# Tuning an antibody Fv against a DUF4404 protein

The target, a DUF4404 domain-containing protein from Gammaproteobacteria: MLPKEKIKGLISELHEKLSATDSSPEQDLLMAQLQAQLDSWEGPKPANGDIKDVVQELLEELEEKHPKAARVMLEILESLGHLGL

The starting antibody Fv: VH: DVQLQESGPSLVKPSQTLSLTCSVTGDSVSRRIWSWIRKFPGNRLEYMGYVNYSGSAYYNPSLKSRISITRDTSKNQYYLDLNSVTTEDTATYYCANLDLYYWGQGTLVTVSA VL: DIVLTQSPATLSVTPGNSVSLSCRASQSIRDKLHWYQQKSHESPRLLIKYASTLDSGIPSRFSGSGSGTDFTLSINSVETEDFGMYFCQQLEQLPLTFGGGTKLEIK

The site is largely helical, centred on the target's P25 to S40 and flanked by H15 to S23 and the acidic D50 and E57. Binder residues carry H: (heavy chain) or L: (light chain), while target residues have no prefix. Numbering is sequential along each chain and follows no antibody scheme.

All structures and binding outcomes here come from computation, not experiment. Each trial is compared with the parent sequence, the best design so far.

## 1. L:D31R

In CDR-L1, L:D31 sits near the target's D50, another negative charge. What does L:D31R do?

Predicted affinity rises, and the substitution joins the parent sequence. The arginine forms a salt bridge with D50, so the gain probably comes from turning repulsion into attraction.

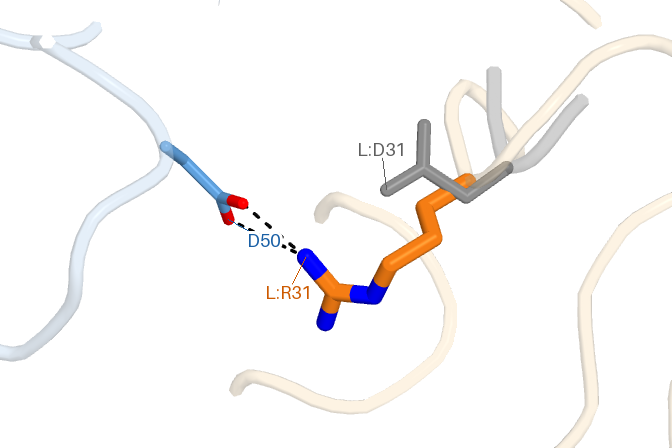
L:D31R beside D50, with the old side chain gray, the new one orange and the target blue. Throughout, dashed lines are the polar contacts of just the one model drawn; the text follows the consensus of the predictions, so the two can differ.

## 2. L:S56L

L:S56, in CDR-L2, has no stable target contact in the parent sequence. Does leucine make a difference?

Predicted affinity holds level, and serine stays. The leucine only grazes E42, a charged residue that likely offers little to a hydrophobic side chain.

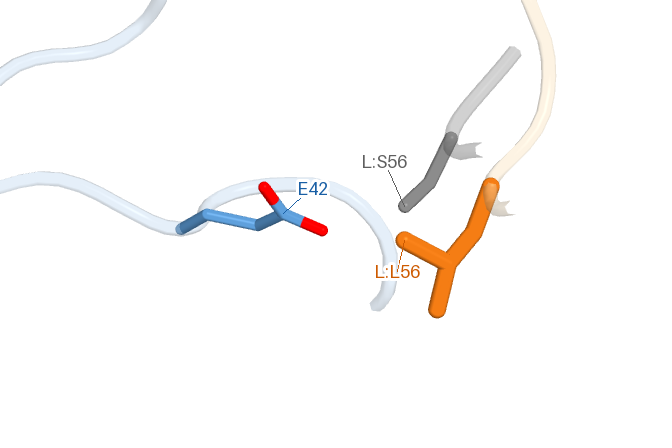
L:S56L with the target's E42.

## 3. H:Y102Q

H:Y102, in CDR-H3, also lacks a lasting contact in the parent sequence. What follows from glutamine?

There is little change in predicted affinity, so tyrosine remains. Glutamine finds no steady partner either. Nearby, H:D99 gains packing against A36 and H:Y101 a hydrogen bond to D39, without evident benefit.

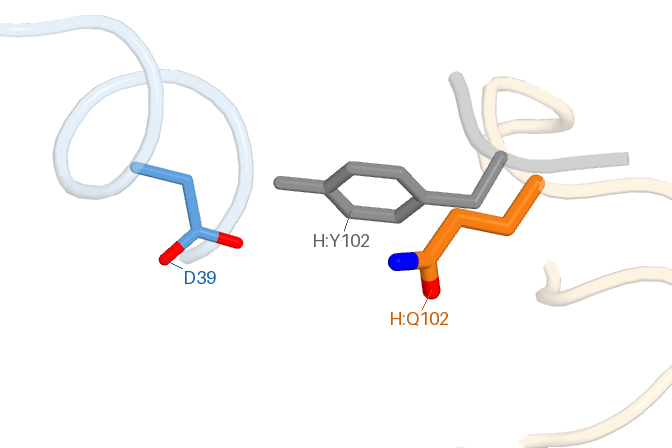
H:Y102Q with the target's D39.

## 4. H:S30K + L:L96R

H:S30 in CDR-H1 brushes H15, and L:L96 in CDR-L3 brushes L29. How do lysine and arginine fare in their places?

Predicted affinity falls, and both are discarded. H:K30 makes no steady contact, and L:R96 still only skims L29. A charge beside that leucine may be costly, but either substitution could be responsible.

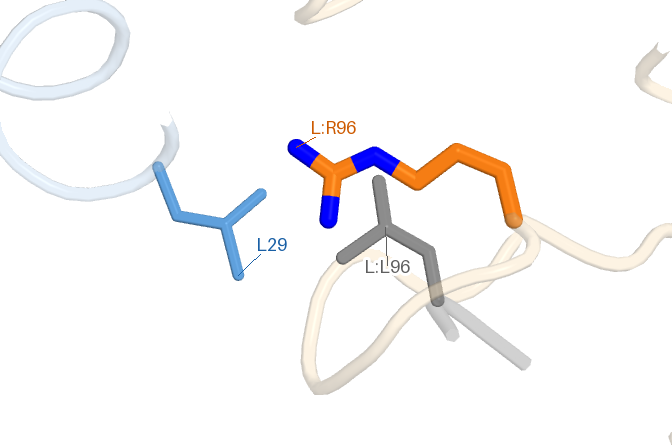
L:L96R with the target's L29.

## 5. H:Y58E + L:Y50T

H:Y58 in CDR-H2 rests on P25, while L:Y50 in CDR-L2 lightly touches Q33, Q37 and D50. What happens when they become glutamate and threonine?

The pair leaves predicted affinity about the same and is not kept. H:E58 still rests on P25, L:T50 packs against D50, and H:Y101 loses its packing with A36. Neither replaced ring appears essential.

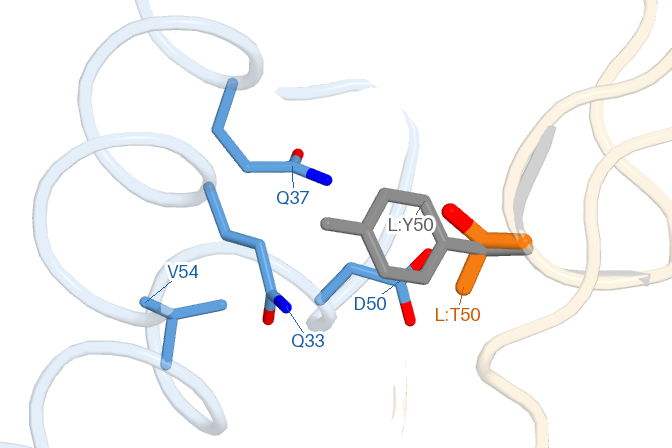
L:Y50T with the target's Q33, Q37, D50 and V54.

## 6. H:Y53W + H:S54F

In CDR-H2, H:Y53 lies against H15 and M31, and H:S54 just reaches S19. What do the larger tryptophan and phenylalanine do?

With this pair predicted affinity rises, and both enter the parent sequence. H:W53 keeps H15 and M31, adds L18, and hydrogen-bonds to the H15 backbone. H:F54 covers S19, D22 and S23. The rings probably bury more surface where the helix meets a loop, though their separate shares are unknown.

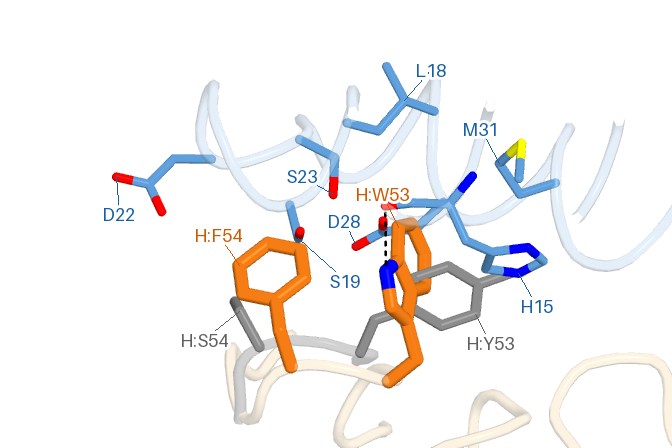
H:Y53W + H:S54F with the target's H15, L18, S19, D22, S23, D28 and M31.

## 7. L:K32R + L:E92K

L:K32 in CDR-L1 hydrogen-bonds to Q33 and forms a salt bridge with E57, while L:E92 in CDR-L3 grazes L29. What comes of arginine at the first and lysine at the second?

Predicted affinity falls, so the parent sequence stands. L:R32 keeps both interactions, and L:K92 adds a bridge to E57. Yet H:W53 loses its backbone bond and L18, and H:F54 trades D22 for L18. These losses may outweigh the extra bridge.

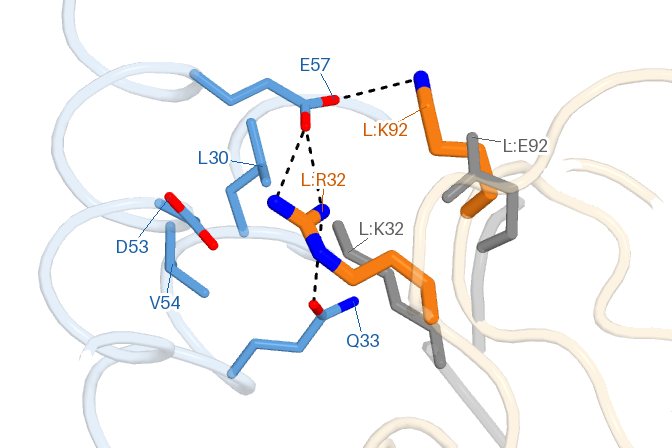
L:K32R + L:E92K with the target's L30, Q33, D53, V54 and E57.

## 8. L:L94A

L:L94, in CDR-L3, nestles against P25 and L29. What does shortening it to alanine do?

The result is a fall in predicted affinity, and leucine stays. Alanine keeps P25 but loses L29. Elsewhere, L:L96 picks up L29 and H:F54 trades D22 for L18. Leucine's reach probably matters for covering this hydrophobic patch.

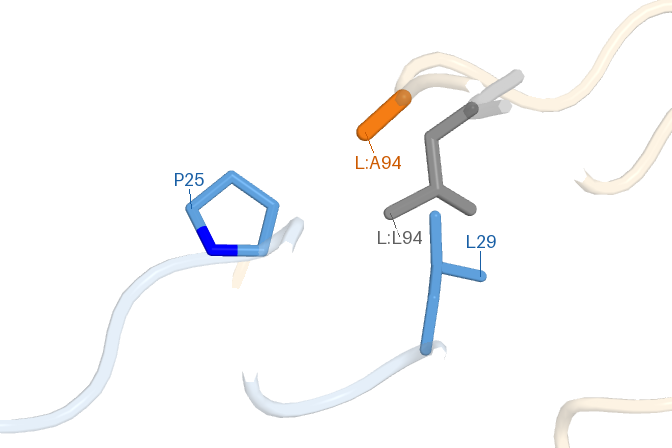
L:L94A with the target's P25 and L29.

## 9. H:D99N + L:E92K

H:D99 in CDR-H3 skims A32 and A36, as L:E92 does L29. What if these acids become asparagine and lysine?

Predicted affinity falls, and neither is adopted. H:N99 packs against A36, while L:K92 only brushes L29. H:W53 loses its backbone bond and L18, and H:F54 loses D22. Trial 7 shares these losses and L:E92K, which casts suspicion on the lysine.

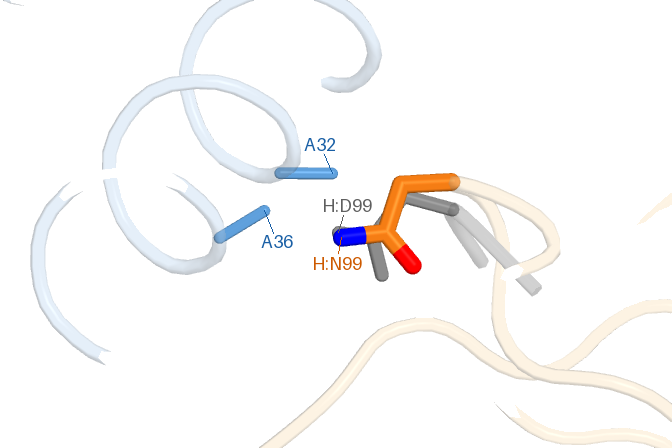
H:D99N with the target's A32 and A36.

## 10. H:F54S + L:K32R

H:F54 covers S19, D22 and S23, and L:K32 engages Q33 and E57. How does a return to serine combine with arginine?

Predicted affinity falls sharply, and the pair is dropped. L:R32 retains both partners, but H:S54 scarcely reaches S19, and H:W53 loses its backbone bond and L18. Lost aromatic packing is the likeliest cause, although the arginine may contribute.

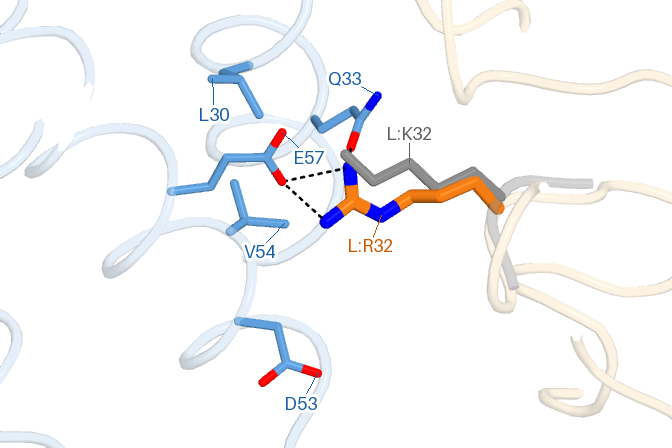
L:K32R with the target's L30, Q33, D53, V54 and E57.

## 11. H:D99N + L:L54V

H:D99 lightly touches A32 and A36, and L:L54 in CDR-L2 has no steady partner. Do asparagine and valine change anything?

Predicted affinity hardly moves, and the parent sequence is retained. H:N99 packs against both alanines and hydrogen-bonds to the A32 backbone, while L:K49 gains a hydrogen bond to S40. L:V54 remains without a partner. The new bonds may merely replace bonds to water.

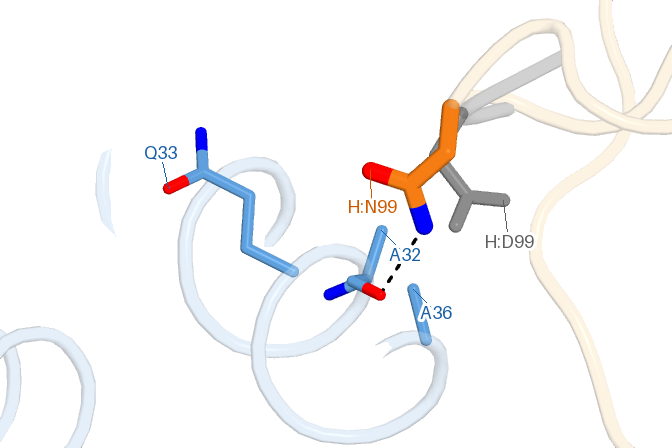
H:D99N with the target's A32, Q33 and A36.

## 12. H:R31N + H:L98W

H:R31 in CDR-H1 grazes H15, and H:L98 in CDR-H3 sits against L29 and A32. What is the effect of asparagine and tryptophan?

A large fall in predicted affinity rules out the pair. H:N31 hydrogen-bonds through its backbone to Q35, and H:W98 adds Q33 and a bond to the A32 backbone. However, H:W53 loses its backbone bond and L18, and H:F54 loses D22. The bulky central ring may shift CDR-H2, but removing the arginine could also matter.

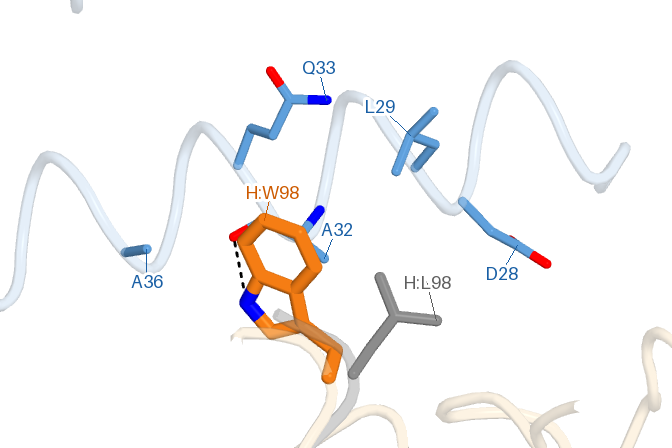
H:L98W with the target's D28, L29, A32, Q33 and A36.

## 13. H:I33Y + H:F54Y

H:I33 in CDR-H1 leans on D28, and H:F54 on S19, D22 and S23. How does tyrosine fare at both?

Predicted affinity is essentially unchanged, so neither is carried forward. H:Y33 adds M31 and A32. H:Y54 contacts L18, S19 and S23 and hydrogen-bonds to the H15 backbone, while H:W53 gives up that bond, L18 and M31. The contacts seem mostly redistributed.

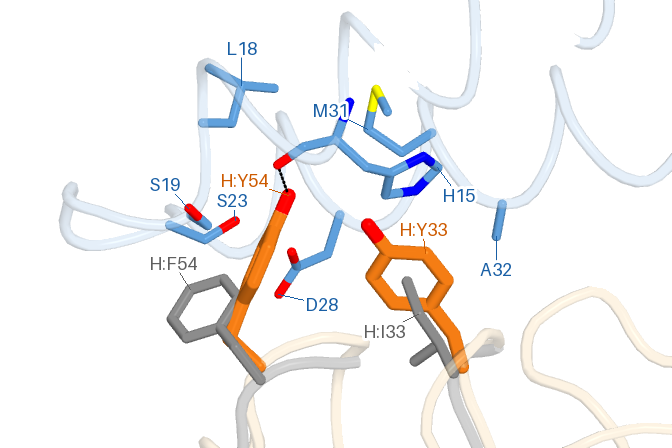
H:I33Y + H:F54Y with the target's H15, L18, S19, S23, D28, M31 and A32.

## 14. H:D99N

H:D99 makes only glancing contact with A32 and A36. What does asparagine do alone?

Predicted affinity stays level, and aspartate remains. H:N99 packs against A32, Q33 and A36 and hydrogen-bonds to the backbones of the first two, and L:K49 again bonds to S40. The cost of shedding water may cancel these gains. This neutral result points to L:E92K as the liability in trial 9.

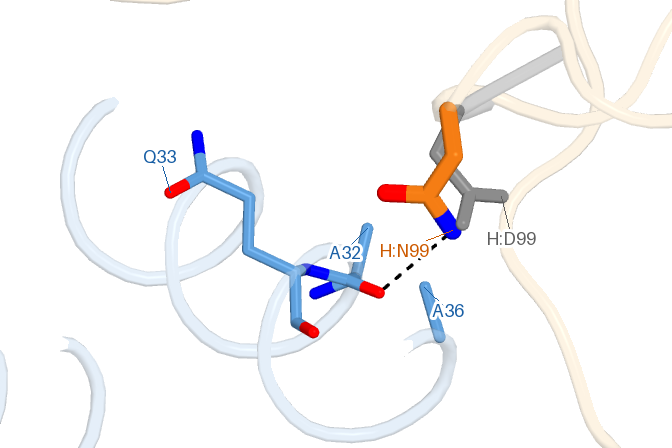
H:D99N with the target's A32, Q33 and A36.

## 15. L:Y50I + L:E92D

L:Y50 brushes Q33, Q37 and D50, and L:E92 brushes L29. What happens with the smaller isoleucine and aspartate?

Predicted affinity rises, and both join the parent sequence. L:I50 only skims Q37 and D50, and L:D92 only skims L29. The contacts do not explain the gain, and neither substitution can be credited alone.

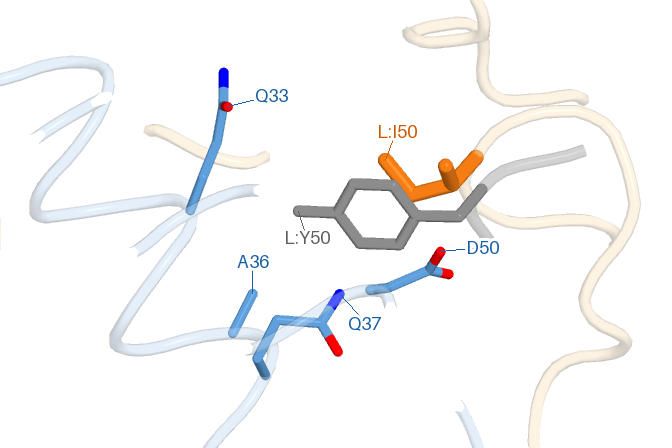
L:Y50I with the target's Q33, A36, Q37 and D50.

## What this target wants

The best design carries H:Y53W + H:S54F + L:D31R + L:Y50I + L:E92D. Its predicted affinity is far above the start, and its interface is modelled with confidence.

Its sequence: VH: DVQLQESGPSLVKPSQTLSLTCSVTGDSVSRRIWSWIRKFPGNRLEYMGYVNWFGSAYYNPSLKSRISITRDTSKNQYYLDLNSVTTEDTATYYCANLDLYYWGQGTLVTVSA VL: DIVLTQSPATLSVTPGNSVSLSCRASQSIRRKLHWYQQKSHESPRLLIKIASTLDSGIPSRFSGSGSGTDFTLSINSVETEDFGMYFCQQLDQLPLTFGGGTKLEIK

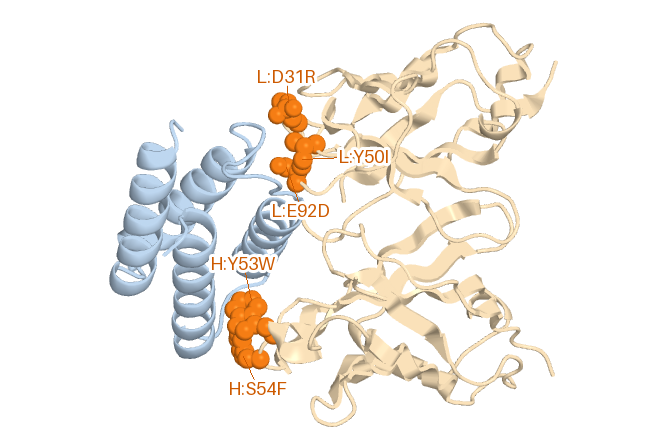
The final complex, with the target pale blue, the binder pale orange and side chains that differ from the start as orange spheres.

The predictions favor large aromatics at H:53 and H:54 against the H15 to S23 stretch, a positive charge at L:31 facing D50, and leucine at L:94 over P25 and L29. They also favor L:I50 and L:D92 as a pair.

Retained contacts complete the modelled interface. H:R32 pairs with D39, and L:R30 and L:K32 with E57. H:Y50 and H:N52 hydrogen-bond to D28, L:K32 and the L:L91 backbone hold Q33, and H:L98 covers L29 and A32.

The predictions argue against aspartate facing D50, alanine at L:94 and, probably, lysine at L:92. H:F54S, H:L98W, H:R31N, H:S30K, L:K32R and L:L96R deserve caution, though each was tested only in a pair. Extra hydrogen bonds or salt bridges need not raise predicted affinity, especially when CDR-H2 loses contacts in exchange.